Researcher: The target is a DUF4279 domain-containing protein from Cupriavidus, possibly just one domain of it: MKTFCTLHIRSASQDRLPKELFRPSARMRLEFKDCHDQDLRASRARVSKAIGRALREIPRYDWRIASDAFVDGDDIEDHLLWIFHLFPPNARLCDLLAGDFDYWISTFWVGNGTGGGVLLSVKISELLARHKVQLAIGFYLDEIVRKAVEPE

The starting design is a 69-residue minibinder: SSDEYYEKQFEEALVEMFNIMSKIIKENPELSKEELEEKIIKEAEKLAPRSLKAFLFFKEYVKKYFKNR

Modelled complex:
């Protein structure tokens, strides 16, 4: 089972993040994509053909920071706290990313089909509110694992 | 809305998976379809596990992609 969080930042017009976004001591792997890149445009065309419809437009510039290489374990709170620790202690994302930026945090959590969930502490809820950042919670049942263990 | 968000996320996951598939196919022209599929899944579990889960829901698109190659 794999658990991690990803901070997503997008802009239609800005190809650089603000200098003060991350604290100087922050360690991360910052992934950048220009959605006008030819390989990505080709992949979008293939997907559009495969599903038989036009894809929704996305902003041109996309940054992602995933917690999985930096946080061990499956406690989603540890992953979320790691993300919030990337920013200067007195800063708010809504101030640093004002203007032409979209940003949110996504979660990845896969259950075994027997139950489970995510407990969001008051501390996490306060951090989400302070930074004005949306949390997208994805809960996935591993139907492949469930199907493999079911009697025929 | 939430529905619009997740539908957009599925599209982007498929795009990411097709990008991974394209790279692996180009780099491994000698591998069979079965070997390519295994390598793609292994790399996606490492690089894009969320995108892999979305991709597995749409296995039909994977089969079409390899059939048309």
């Amino acid at each position: 089972m794999k658990t991690f969080c990803t901070l997503h930042i997008r802009s239609a017009s800005q190809d650089r993040l603000p200098k003060e976004l991350f604290r100087p001591s922050a360690r991360m792997r910052l992934e950048f994509k220009d959605c006008h890149d030819q390989d990505l445009r080709a992949s979008r065309a293939r997907v559009s053909k495969a599903i038989g419809r036009a894809l929704r437009e996305i902003p041109r510039y996309d940054w992602r920071i995933a917690s999985d290489a930096f946080v061990d374990g499956d406690d989603i709170e540890d992953h979320l706290l790691w993300i919030f620790h990337l920013f200067p202690p007195n800063a708010r994302l809504c101030d640093l990313l004002a203007g032409d930026f979209d940003y949110w945090i996504s979660t990845f959590w896969v259950g075994n089909g027997t139950g489970g969930g995510v407990l969001l502490s008051v501390k996490i809820s306060e951090l989400l509110a302070r930074h004005k950042v949306q949390l997208a919670i994805g809960f996935y049942l591993d139907e492949i694992v469930r199907k493999a263990v079911e009697p025929e | 809305s939430s529905d619009e968000y997740y539908e957009k996320q599925f599209e982007e996951a498929l795009v990411e998976m097709f990008n991974i598939m394209s790279k692996i196919i180009k780099e491994n022209p000698e591998l069979s379809k079965e070997e390519l599929e295994e390598k793609i899944i292994k790399e996606a579990e490492k690089l894009a596990p969320r995108s892999l889960k979305a991709f597995l829901f749409f296995k039909e698109y994977v089969k079409k992609y390899f059939k048309n190659r």

How does it sit?

Modeller: All structures and binding effects here are computed predictions, with no experiment behind them. The binder's first helix runs from target strand residues W104 and A136, past R53 and R56 in a loop, to the helix bearing S43, R46 and V47. Its second and third helices reach target F108, Y140 and A50.

Researcher: What do Y6Q and N19R do together?

Modeller: Computed binding stays level, so neither is kept. Both lie in the first helix. Q6 loses the tyrosine's hydrogen bond to the backbone of target I137. R19 retains the contacts with target L40 and S43 but brings positive charge near target K33.

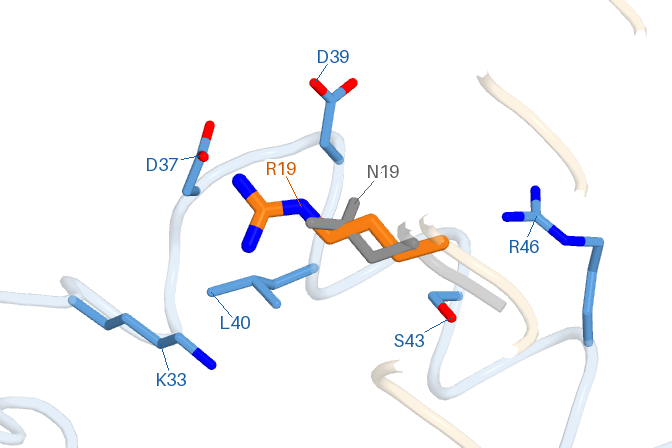
N19R near target K33, L40 and S43, with the old side chain gray, the new one orange and target residues blue. The close-ups each come from a single predicted structure, whose polar contacts are dashed; only those that persist from model to model count as bonds in the text.

Researcher: And F18S, in the same helix?

Modeller: It is predicted to improve binding and enters the working design. The phenylalanine lay against target R46 and V47, whereas serine touches target S43 and hydrogen-bonds to R46. A small polar group may suit that arginine better than a ring does. Elsewhere, binder F57 reaches target I144, and binder S22 loses its bond to R46.

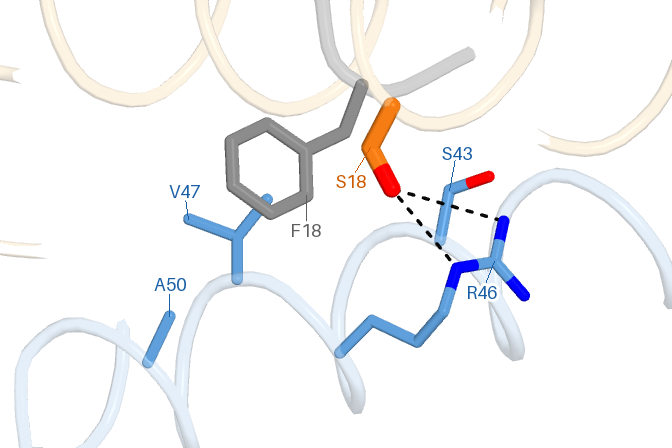
F18S with target S43, R46, V47 and A50.

Researcher: What about Q9M?

Modeller: The calculation is indifferent, and Q9 stays. This first-helix glutamine only grazes target H8 and W104. Methionine settles against W104, but binder F57 loses target I144.

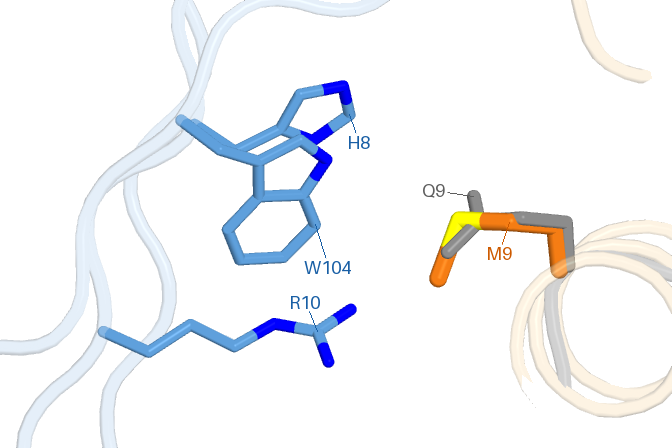
Q9M beside target H8, R10 and W104.

Researcher: How does E7F fare?

Modeller: It is a large predicted loss and is dropped. E7, in the first helix, rests against target R56 and forms a salt bridge with it. With phenylalanine, no reliable binding arrangement emerges, so the new contacts are unknown. The charge pairing probably helps anchor the helix.

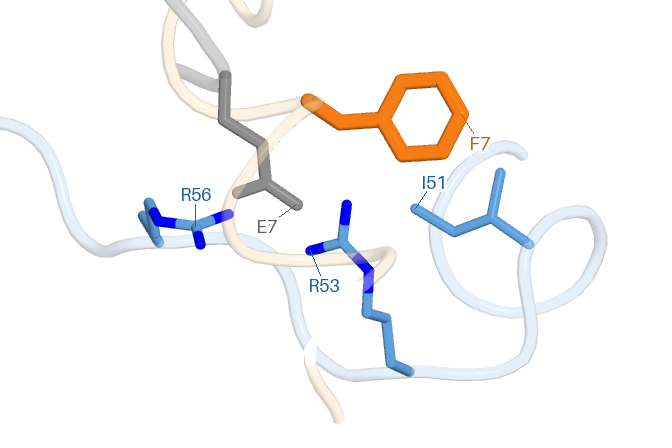
E7F laid onto the earlier design's pose, with target I51, R53 and R56.

Researcher: What happens with Y5I and R50K?

Modeller: The pair is strongly disfavored by the calculation, and neither is kept. Y5, in the first helix, hydrogen-bonds to target W104 and lies against it and A136. R50, in the second, touches target F4 and pairs with E31 and D68. Isoleucine lacks the ring and hydroxyl, and lysine offers fewer hydrogen-bonding groups than arginine. The design cannot be placed with confidence, and either substitution could be responsible.

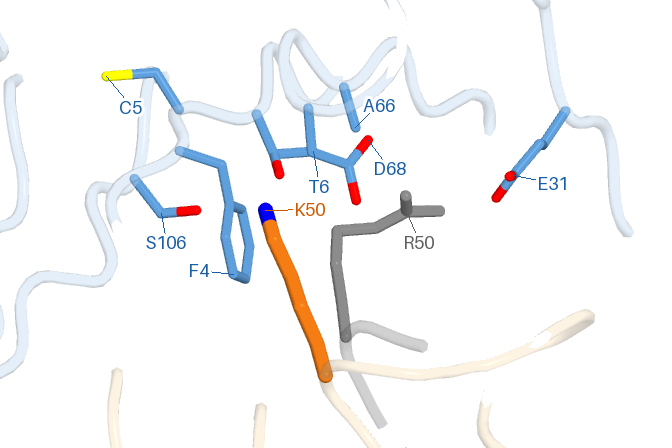
R50K laid onto the earlier design's pose, near target F4, E31 and D68.

Researcher: And K53E with Y65V, both in the third helix?

Modeller: Computed binding goes up sharply, and both join the working design. K53 leaned on target F108, while E53 has no lasting target contact, nor does either residue at 65. The binder shifts: its E45 meets target V149, its A48 meets target M1, and its S22 regains target R46, while its F57 leaves target I144. The gain may come from this repositioning, but this design alone cannot apportion credit.

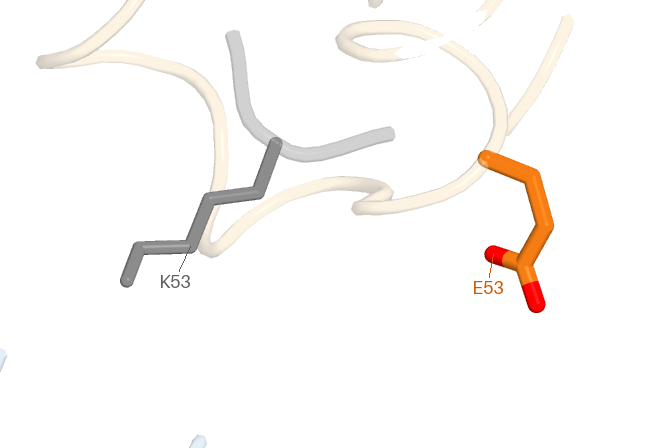
K53E, with the old binder laid onto the new pose and no target residue close enough to draw.

Researcher: What does L56K do?

Modeller: It makes no real predicted difference and is set aside. Both side chains rest on target A148 from the third helix, lysine's hydrocarbon stem presumably standing in for leucine.

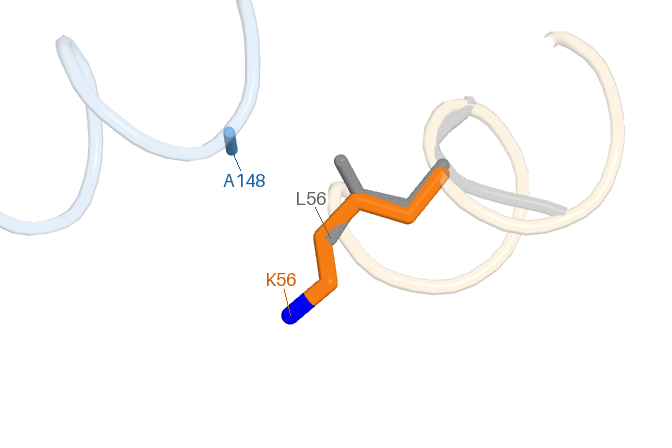
L56K beside target A148.

Researcher: How about S18N?

Modeller: The modelled interaction holds steady, so serine remains. Serine hydrogen-bonds to target R46; asparagine does too, while also bonding to target S43 and touching V47. Either compact polar residue seems to serve.

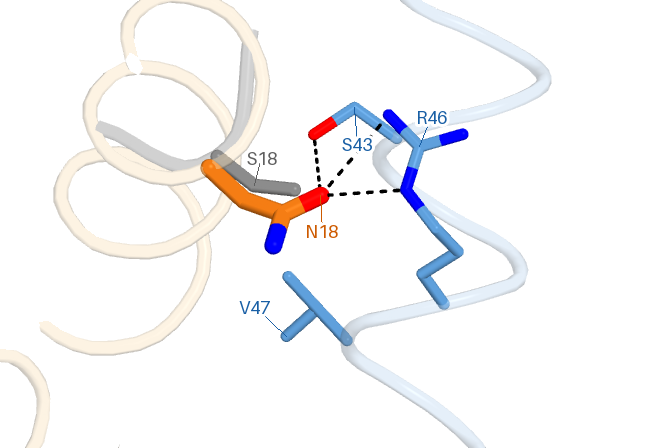
S18N with target S43, R46 and V47.

Researcher: What if V65Y restores the tyrosine?

Modeller: Computed binding is essentially unchanged, and V65 stays. Neither residue holds the target, though binder S22 loses its bond to target R46. This points to K53E as the source of the earlier predicted gain, perhaps because losing the lysine lets the binder reseat.

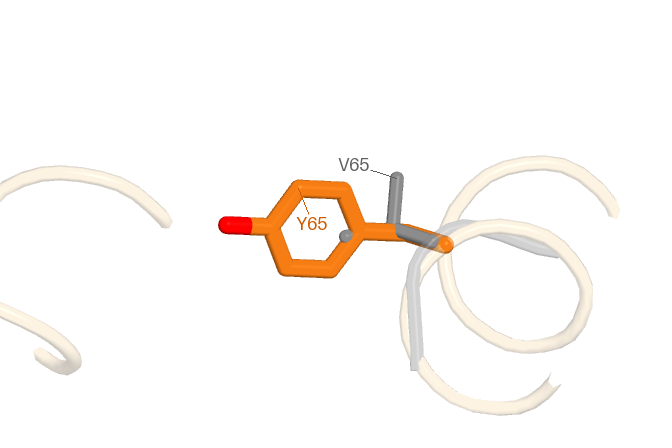
V65Y, with no target residue close enough to draw.

Researcher: And Y6F?

Modeller: It is neither favored nor disfavored, so Y6 is retained. Lacking the hydroxyl, phenylalanine loses the backbone bond to target I137 and merely brushes it. As with glutamine, that bond appears dispensable.

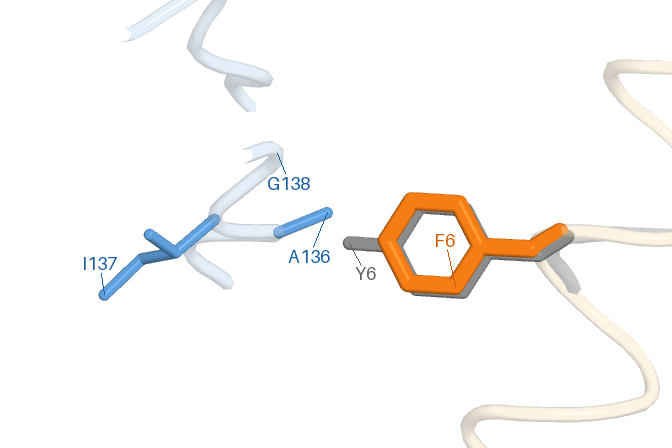
Y6F near target A136, I137 and G138.

Researcher: What about P49Y with R50D, in the second helix?

Modeller: Together they are predicted to impair binding and are discarded. Y49 touches target M1, F4 and F108, as proline did. R50 now pairs with target E31 while lying against the like-charged R64; aspartate pairs with R64 instead. Binder A48, L52 and S22 also lose contacts with target M1, V145 and R46, respectively. The bulkier ring or the reversed charge could disturb the fit, and their effects cannot be separated.

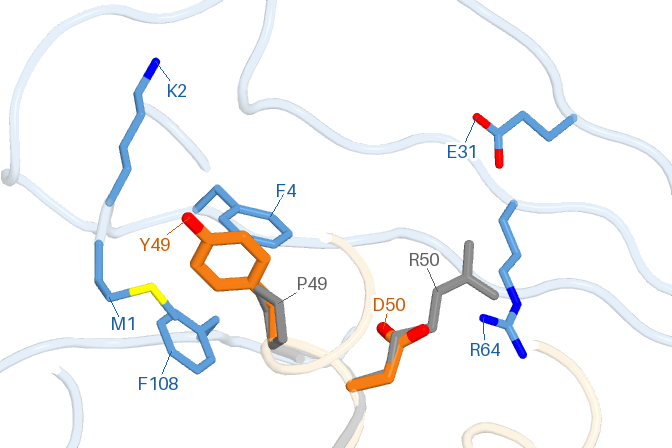
P49Y and R50D with target M1, F4, E31, R64 and F108.

Researcher: How does K63L compare?

Modeller: There is no predicted gain or loss, and K63 stays. Leucine gives up this third-helix lysine's salt bridge to target E152 and finds no partner. That bridge, at the target's very end, apparently contributes little.

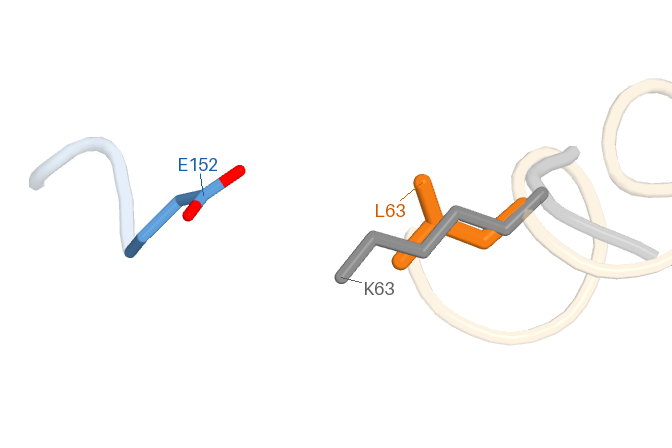
K63L near target E152.

Researcher: And F55Y?

Modeller: The calculation rates it about equal, leaving F55 in place. Either ring, on the third helix, lies against target A148 and V149, and the hydroxyl adds no contact.

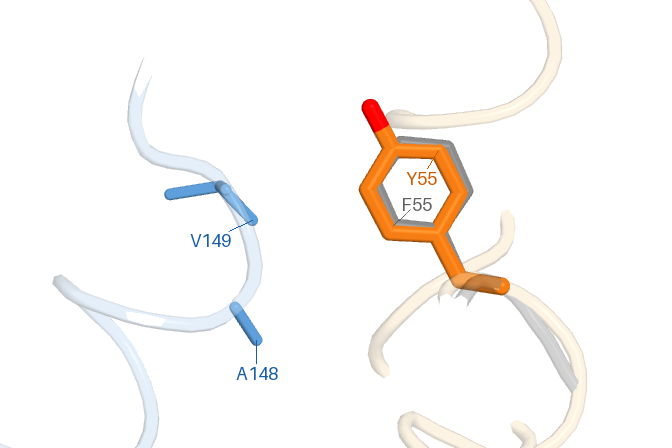
F55Y against target A148 and V149.

Researcher: What comes of L52V?

Modeller: Computed binding hardly moves, and leucine is kept. From the third helix it touches target Y140 and V145, while the shorter valine reaches only Y140. Binder V15 and S18 gain hydrogen bonds to target S43, which might compensate.

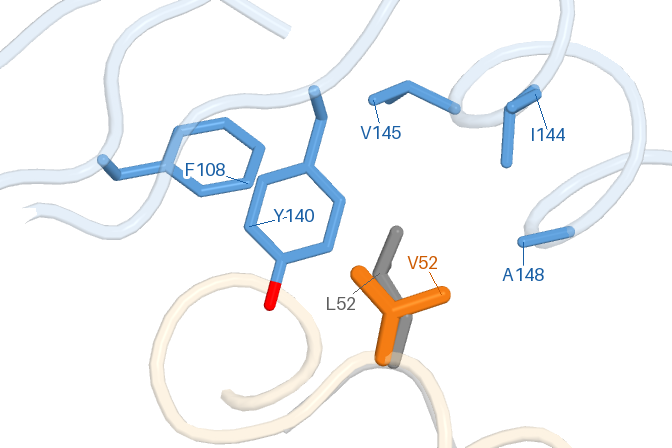
L52V near target Y140 and V145.

Researcher: What about A48L with L56K?

Modeller: The modelled interaction is about as strong as before, so neither is adopted. In the second helix, L48 adds target F108 to alanine's contact with target M1. However, K56 only skims target A148, and binder L52 loses target V145.

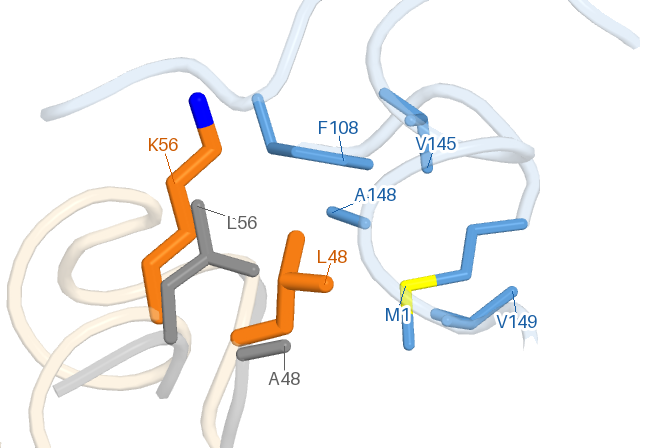
A48L and L56K with target M1, F108, V145 and A148.

Researcher: And N68E?

Modeller: Predicted binding is unaffected, and N68 remains. Neither side chain engages the target from this end of the third helix.

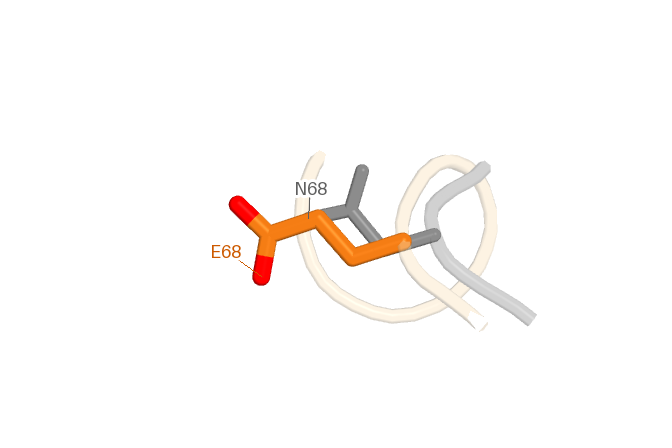
N68E, with no target residue near enough to show.

Researcher: What do F57Y and V62L do?

Modeller: They leave computed binding about level and are not carried forward. Both are in the third helix. F57 rests on target A50 and I51; tyrosine keeps I51 and hydrogen-bonds to the backbone of A50. Neither residue at 62 holds the target. Binder E4 also gains a salt bridge to target R56, and the contacts do not explain why these additions bring no benefit.

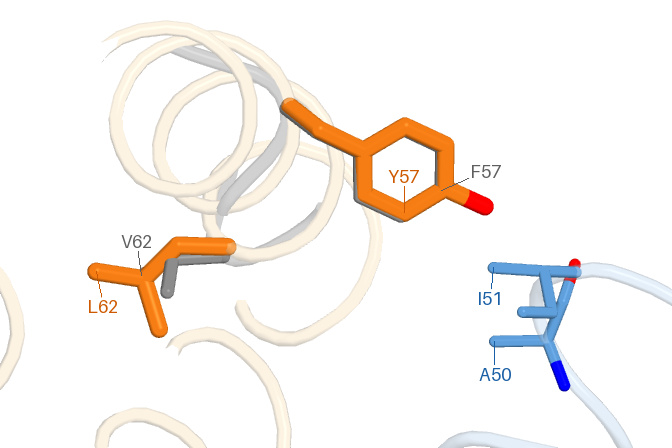
F57Y and V62L, with target A50 and I51.

Researcher: Which design is best overall?

Modeller: The one carrying F18S, K53E and Y65V, a large predicted gain over the start, with a confidently modelled interface: SSDEYYEKQFEEALVEMSNIMSKIIKENPELSKEELEEKIIKEAEKLAPRSLEAFLFFKEYVKKVFKNR

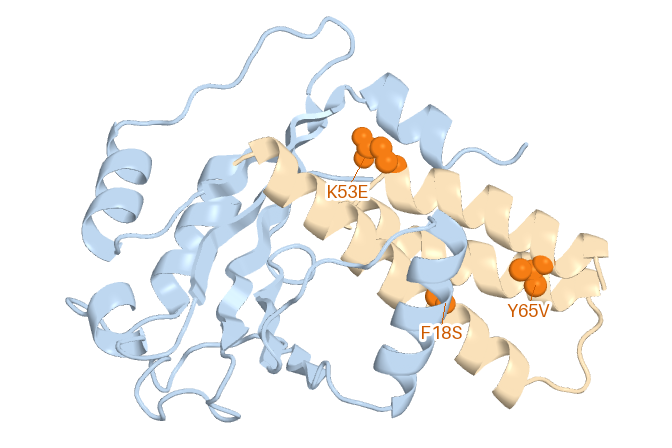
The final complex, with the target pale blue, the binder pale orange and side chains that differ from the start as orange spheres.

Researcher: So what does this target want from a binder?

Modeller: The predictions favor an acidic first helix facing its basic residues. Binder E7 pairs with target R56, E11 with R53 and R56, E12 with R10 and R64, and E16 with K33, though only E7 is probed directly. Binder position 18 does best with a compact polar residue that hydrogen-bonds to target R46, and position 53 with glutamate rather than lysine.

Hydrophobic contacts complete the modelled interface. Binder Y5 lies on target W104, L14 and V15 on V47, P49 on F4 and F108, L52 on Y140, F55 on A148 and V149, and F57 on A50 and I51. Several of these tolerate conservative changes, and binder positions 6, 63, 65 and 68 appear permissive.

The predictions argue against phenylalanine at binder position 7 or 18, and against the pairs Y5I with R50K and P49Y with R50D, so keeping Y5, P49 and R50 is the cautious choice. An added contact alone is often not enough to raise computed binding.